# A nanobody against Fibrobacter Fic: helix, loop and backbone

How do you hold a surface that is partly greasy and partly charged? Our site on the cell filamentation protein Fic, from an unclassified Fibrobacter, set hydrophobic side chains on a helix beside acidic loops. Burying the former is favorable, but polar groups that lose their water need new partners.

The target sequence, possibly one domain of the protein: MNTTDKKGEIVIYVSDDGSSHLEVKLENETLWLTQKAMAELFEVGVPAISKHLKNIFEEGELEEYNLDAIISVGYRINSSRATQFRKWASQILKEYIVKGFALDDKHRRYS

The starting nanobody: QVQLQESGGGLVQAGGSLRLSCAASGNTSSINSMGWYRQAPGKEREFVAAISRSGISAYADSVKGRFTISRDNAKNTVYLQMNSLKPEDTAVYYCASTKGEYWGQGTQVTVSS

Modelled complex:
Amino acid sequence: MNTTDKKGEIVIYVSDDGSSHLEVKLENETLWLTQKAMAELFEVGVPAISKHLKNIFEEGELEEYNLDAIISVGYRINSSRATQFRKWASQILKEYIVKGFALDDKHRRYS
Amino acid sequence: QVQLQESGGGLVQAGGSLRLSCAASGNTSSINSMGWYRQAPGKEREFVAAISRSGISAYADSVKGRFTISRDNAKNTVYLQMNSLKPEDTAVYYCASTKGEYWGQGTQVTVSS
Repeated sequence: MNTTDKKGEIVIYVSDDGSSHLEVKLENETLWLTQKAMAELFEVGVPAISKHLKNIFEEGELEEYNLDAIISVGYRINSSRATQFRKWASQILKEYIVKGFALDDKHRRYS
Repeated sequence: QVQLQESGGGLVQAGGSLRLSCAASGNTSSINSMGWYRQAPGKEREFVAAISRSGISAYADSVKGRFTISRDNAKNTVYLQMNSLKPEDTAVYYCASTKGEYWGQGTQVTVSS
């Protein structure tokens, strides 16, 4: 699925016990999940995710939610899983930031 | 459009410290990550450090532990605290946005032995 130079790429999150695998979208220097993916991550039904999103945000439902929203919901539902995901996300985003500052771009510079 | 302006460069003895600043102006809401590159005479420009709008930072191995990048989003300013400076740190330091979209003019840092 992924190539190393694309901004909108998919990374795989695997829970510490290996039981959960989630496709996480990396775009605009943050991570994105659907409500369904959050439900899987935090081991609840989608209605519980939707309820917490409505309590935290006044806006209508979105197709995807960024890392801040994911963690805000997660700490209210399953703080252990939210902590796990946040630690993984921080490392992924650090690697992404470094990649965005690599000067090995499309035009030749190392001749 | 965004303008980046570096300041804080100068001459310092080895072992000394210097703090660089990079002030962003213009349409700064479009800027996510900012960071620093450096270029020594006769060498290619190299990455030094970067920090995201949310405060996630990353460093080149050669400066890790000695340099600290920080950000004041209210002032749209990024700082590079450089400690334990070595002659090898002598370079022009450039502030830049991610992917090189915007660049400053550069500020000279010279570390004397």

All structures and outcomes here were computed, not measured. Numbering is sequential along each chain, with no antibody scheme. A script chose the substitutions, always in the binder, and each design was built on and compared with the best so far, the working design.

## Around the target's F101

At the outset, binder Y37, F47, A50 and T98 surrounded target F101, while I56 lay against target L93, K94 and I97.

Upon A96L+T98N, both in CDR3, the complex was predicted to form less readily. A96 had grazed target F101 and T98 had rested against it. No reliable pose emerged, so neither substitution could be singled out, and we kept the starting design.

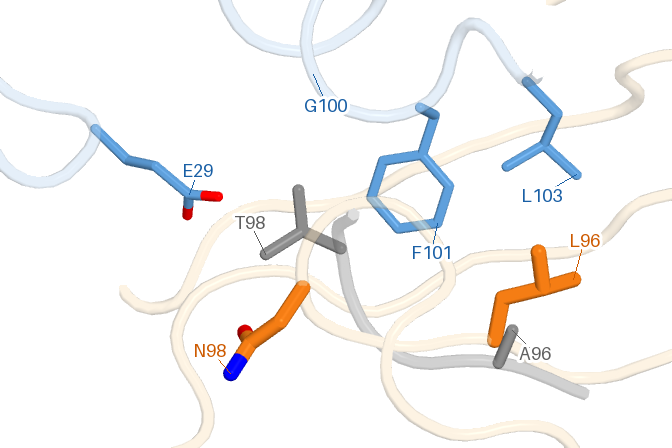
A96L+T98N near target G100, F101 and L103, with old side chains gray, new ones orange and target residues blue. Here and below, any dashes link polar atoms that lie close in one sampled model; some don't hold up in repeat predictions, and the text doesn't count them.

Basically, S33Y+G35T+A96Y+T98L, across CDR1 and CDR3, pushed predicted binding downward. All four positions had bordered target F101, and S33 had hydrogen-bonded to target E29. The model could not place this binder with confidence; perhaps the combined bulk crowded the ring.

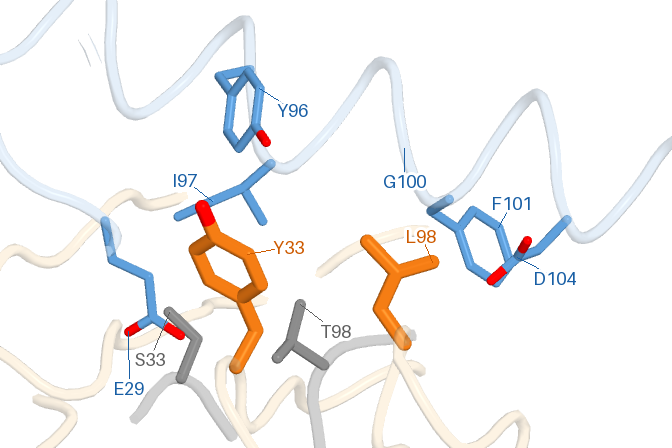
S33Y and T98L near target E29, I97 and F101.

M34I, in CDR1, left the modelled hold on the target tighter, and this became the working design. Methionine and isoleucine both only brushed target F101, so the contacts did not explain the gain.

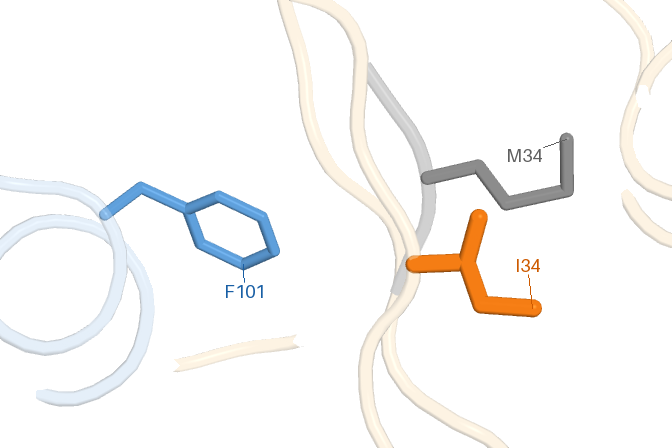
M34I beside target F101.

Upon I34Q+S52G+T98D, one in each CDR, the complex was expected to form more readily, and we carried all three forward. Q34 stayed marginal, G52 largely withdrew from target I97, and D98 gave up threonine's packing on target F101 and its hydrogen bond to the target's G100 backbone.

The pose shifted, however. The backbone of binder R53 and S54 now bonded to target E29, replacing contacts from N32 and S33, and binder Y37 switched its hydrogen bond from the target backbone at F101 to L103. Possibly glycine let CDR2 settle closer.

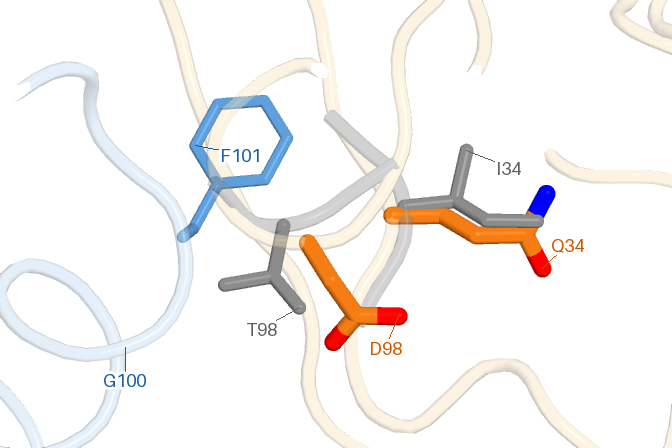
I34Q and T98D near target G100 and F101, with the old binder laid onto the new pose.

Basically, G35Y+S97Y+K99Q, in CDR1 and CDR3, pushed computed binding far downward, leaving no trustworthy pose. Binder K99 had hydrogen-bonded to the target backbone at K99, F101 and A102. Losing its amine may have mattered, as may putting tyrosines where small residues had skirted target F101.

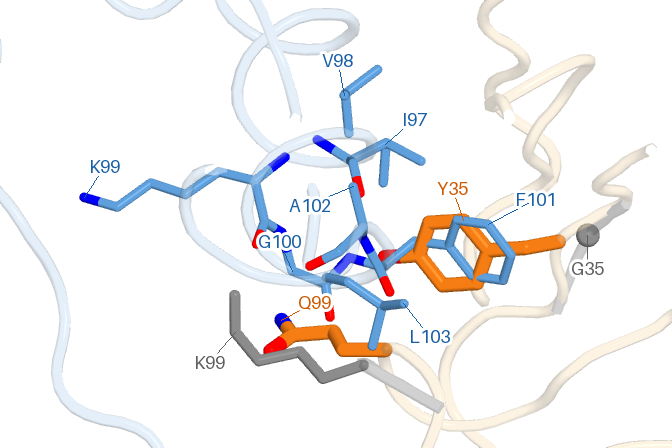
G35Y and K99Q near target K99 to L103, laid onto the earlier pose.

## CDR2, between loop and helix

S54V+I56Q, both in CDR2, left the predicted hold much looser. S54 had hydrogen-bonded to target E29, and I56 had covered target L93, K94 and I97. No dependable pose remained, plausibly because a hydroxyl vanished beside a carboxylate while an amide landed on a greasy patch.

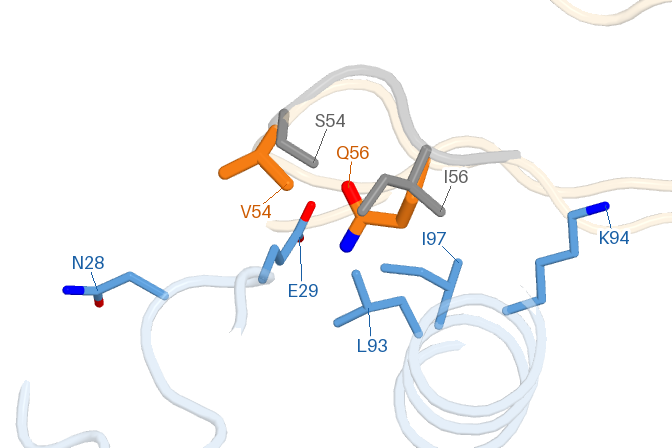
S54V+I56Q near target E29, L93, K94 and I97, laid onto the earlier pose.

Upon Q34M+G52N, in CDR1 and CDR2, the complex was predicted to form far less readily, with no settled pose. Q34 had hardly met target F101, and G52 had sat just off target E29 and I97. Since methionine was native to position 34, I suspected asparagine, though nothing isolated it.

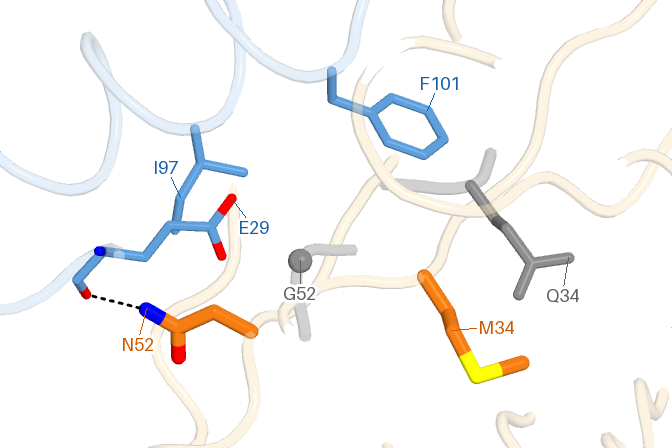
Q34M+G52N near target E29, I97 and F101.

Basically, G35E+I51F+R53H+I56V, in CDR1 and CDR2, pushed expected binding sharply downward. Binder I51 had only skimmed target I97, and R53 had reached target E29 through its backbone. An acid beside target F101 or a shorter side chain at 56 could have hurt, but without a credible pose the cause stayed open.

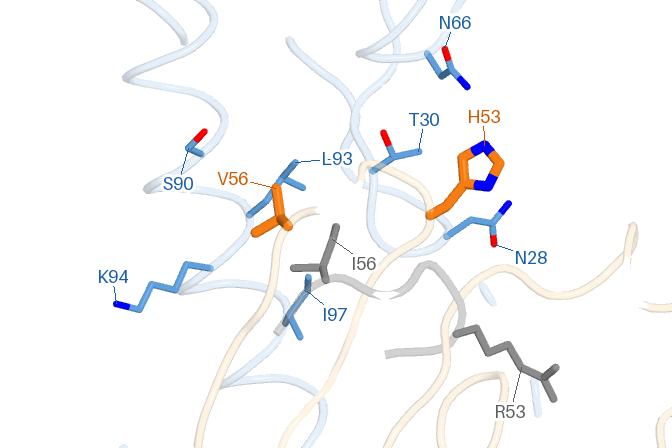
R53H and I56V near target T30, L93, K94 and I97.

S33T+I51H+G52F, again in CDR1 and CDR2, left the modelled hold far looser and the pose uncertain. S33 had leaned on target F101, while I51 and G52 had lain at the edge of target I97. A phenyl ring may have obstructed the close approach of CDR2.

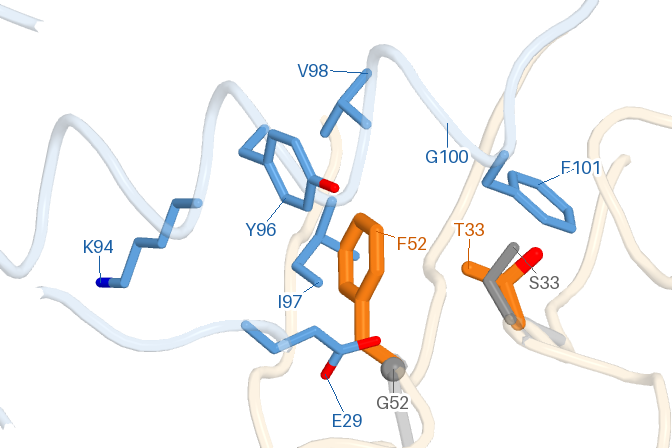
S33T and G52F near target E29, I97 and F101, laid onto the earlier pose.

Upon S33E+A96L, in CDR1 and CDR3, the complex was computed to form much less readily, and no convincing pose was found. Both original residues had packed against target F101. Glutamate might have been repelled by target E29, although leucine could also have fitted poorly.

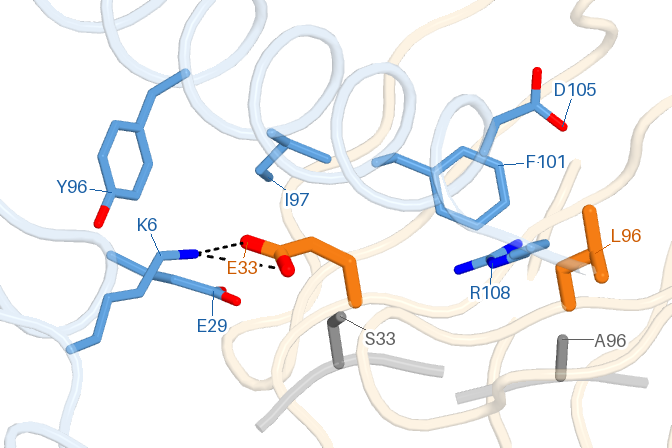
S33E+A96L near target E29, I97, F101 and D105.

Basically, Q34M+G52I+R53S+S54I, mostly in CDR2, pushed predicted binding downward. Here we had a pose, though a shifted one. M34 stayed peripheral, I52 pressed on target E29, L93 and I97, and I54 moved to target T30. But positions 53 and 54 lost their hydrogen bonds to target E29, and binder Y37 returned to its original backbone partner. New packing, and a restored bond from binder S33 to target E29, apparently did not compensate.

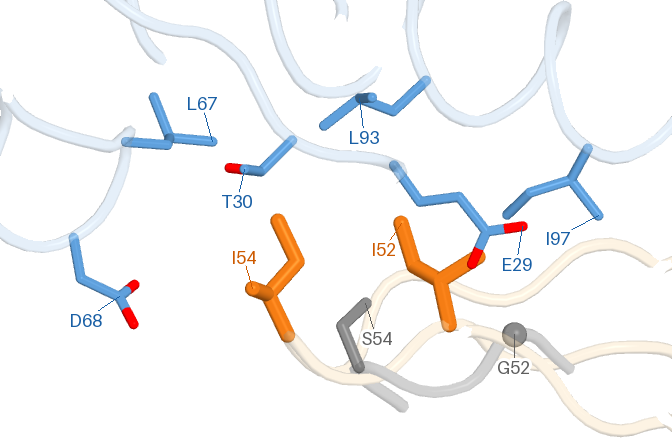
G52I and S54I near target E29, T30, L93 and I97.

## The hydrophobic patch and its rim

R53K+A96M, in CDR2 and CDR3, left the expected hold tighter and gave us a new working design. K53 kept the backbone bond to target E29, although binder I56 lost touch with that residue. Where alanine had reached only target F101, methionine also reached L103. Its flexible, unbranched chain may fit where leucine and tyrosine did not, though each came with other substitutions.

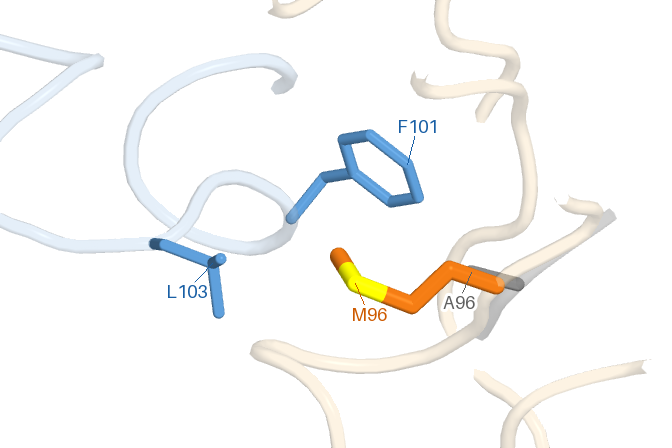
A96M beside target F101 and L103.

Upon S54D+S57T, both in CDR2, the complex was predicted to form far less readily. S57 had scarcely met target K94, whereas S54 had bonded to target E29. There was no reliable pose, but replacing a hydrogen-bond donor with a like charge seemed the likelier problem.

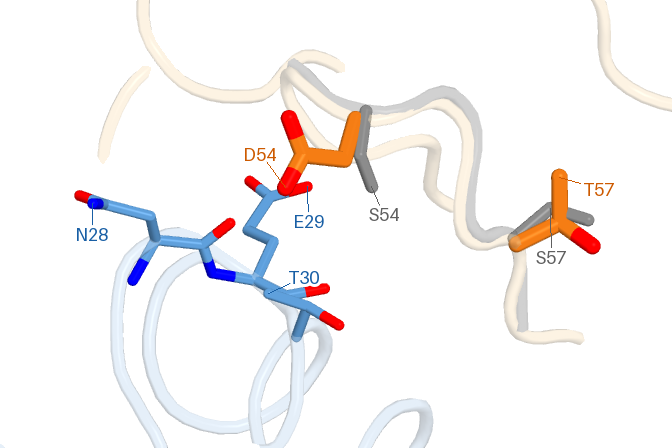
S54D+S57T near target N28, E29 and T30, laid onto the earlier pose.

Basically, A50W+S54N+S57E, all in CDR2, pushed modelled binding far downward, with no clear placement. A50 had sat directly against target F101, where tryptophan probably lacked room. The serines facing target E29 and K94 changed too, so the blame could not be assigned.

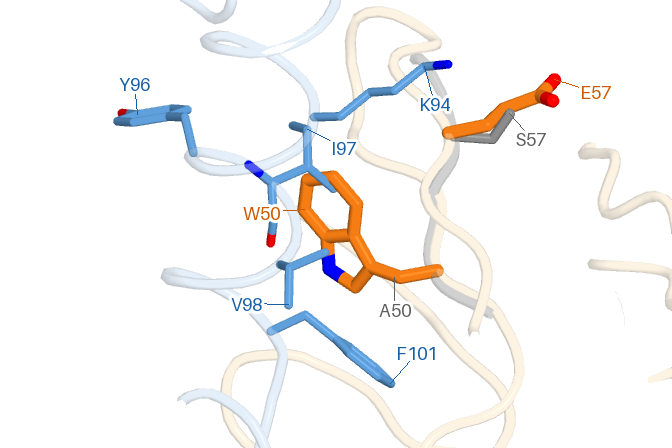
A50W and S57E near target K94, I97 and F101, laid onto the earlier pose.

T28I+S33R+K53R+Y59T, in CDR1 and CDR2, left the predicted hold tighter, and all four entered the working design. Position 28 still made no lasting contact, T59 just reached target Y110, and R53 kept the backbone bond to target E29.

The striking difference was at 33. Serine had only packed on target F101; arginine lay along target Y96, I97, G100 and F101 and hydrogen-bonded to the backbone of Y96 and I97. Carbonyls exposed at the end of a helix suit a long, positive donor, so this was my favored explanation, although it was never tested alone.

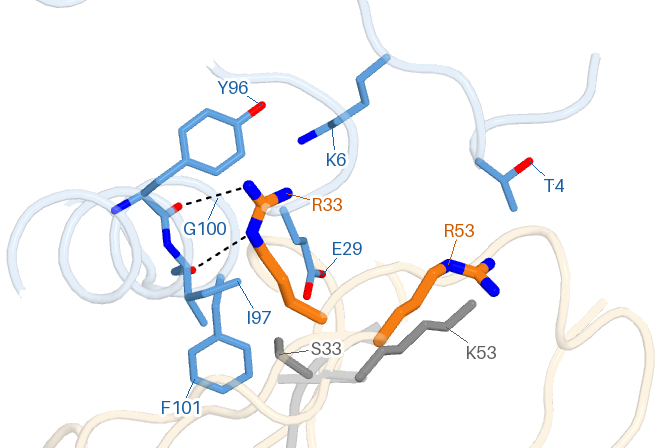
S33R and K53R near target E29, Y96, I97, G100 and F101.

Upon N32L+Q34Y+S57G, in CDR1 and CDR2, the complex was expected to form about as readily, so the working design stood. These positions only grazed the target before and after, near E29, F101 and K94 respectively. Binder Y37 gained packing on target A102, while binder R33 lost its packing on target Y96.

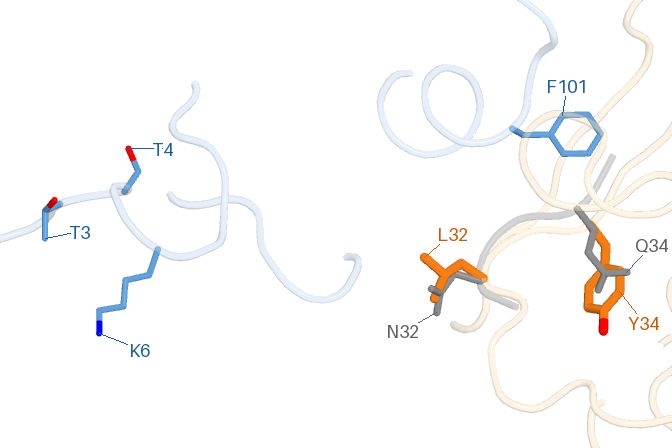
N32L and Q34Y near target K6 and F101.

Basically, A50Y alone, in CDR2, pushed computed binding steeply downward and left no dependable pose. Alanine's methyl had fitted against target F101. Together with the tryptophan design, this suggested a space too tight for an aromatic ring.

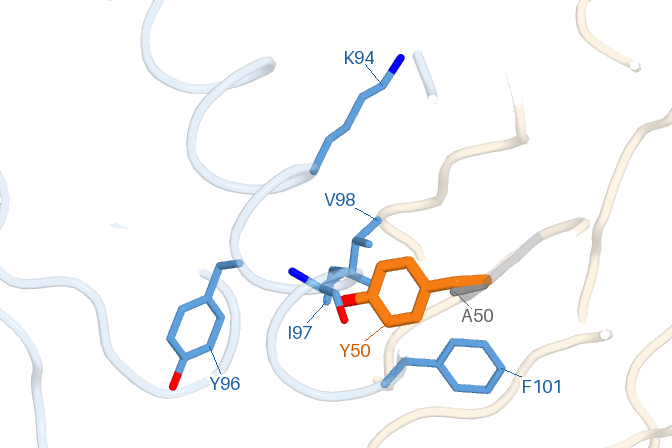
A50Y near target I97, V98 and F101, laid onto the earlier pose.

G35A+S54T+G55N+G100S, spanning all three CDRs, left the modelled hold much looser. T54 preserved serine's bonds to target E29, and N55 stayed peripheral, but binder positions 35 and 100 lost their light contact with target F101. The pose moved: binder A50 gained target I97, while binder Y37 lost its packing on target F101 and its bond to the target's L103 backbone. Replacing glycines may have disturbed the fit.

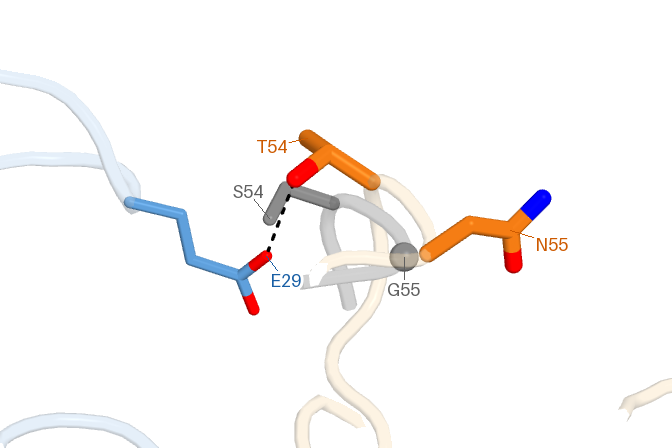
S54T and G55N beside target E29.

I51V, in CDR2, left the predicted hold about as it was, and we kept isoleucine. Both side chains only skimmed target I97, so one carbon fewer apparently mattered little.

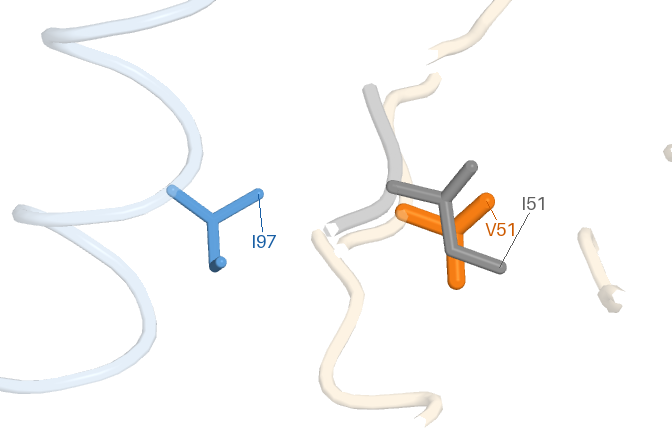
I51V beside target I97.

## What this surface asks of a binder

The best design was the one formed by T28I+S33R+K53R+Y59T. Relative to the start, it carried T28I+S33R+M34Q+S52G+Y59T+A96M+T98D. It was predicted to bind far better, with moderate confidence in the modelled interface.

Its sequence: QVQLQESGGGLVQAGGSLRLSCAASGNISSINRQGWYRQAPGKEREFVAAIGRSGISATADSVKGRFTISRDNAKNTVYLQMNSLKPEDTAVYYCMSDKGEYWGQGTQVTVSS

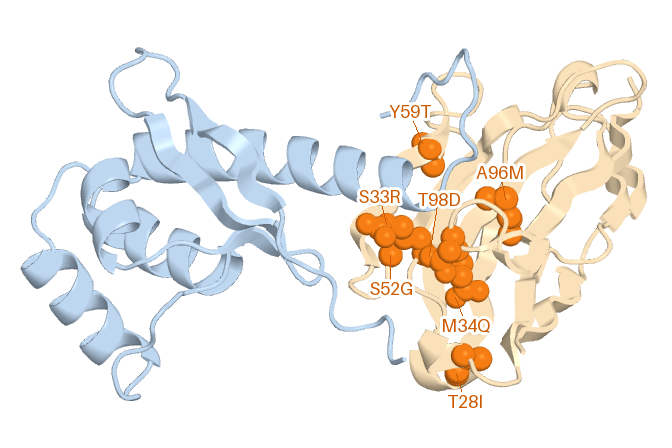
The whole final complex, with the target pale blue, the binder pale orange and side chains differing from the start as orange spheres.

The predictions favored enclosing target F101 and L103 with binder aromatics Y37, F47 and W103, a flexible methionine at 96 and a small alanine at 50. Binder I56 supplied hydrophobic cover for target L93 and I97. Around that core, they favored hydrogen bonds from binder R33, Y37 and K99 to the target backbone, and from S54 and the CDR2 backbone to target E29. Glycine at binder 35 and 52 seemed to leave the necessary room, while 32, 34 and 57 looked more forgiving.

They disfavored an aromatic ring at binder 50, the clearest warning because tyrosine was tested alone. On evidence from combined substitutions, they also argued against side chains at 35 or 52, acids at 33 or 54 near target E29, and trading the CDR2 hydrogen bonds for hydrophobic bulk.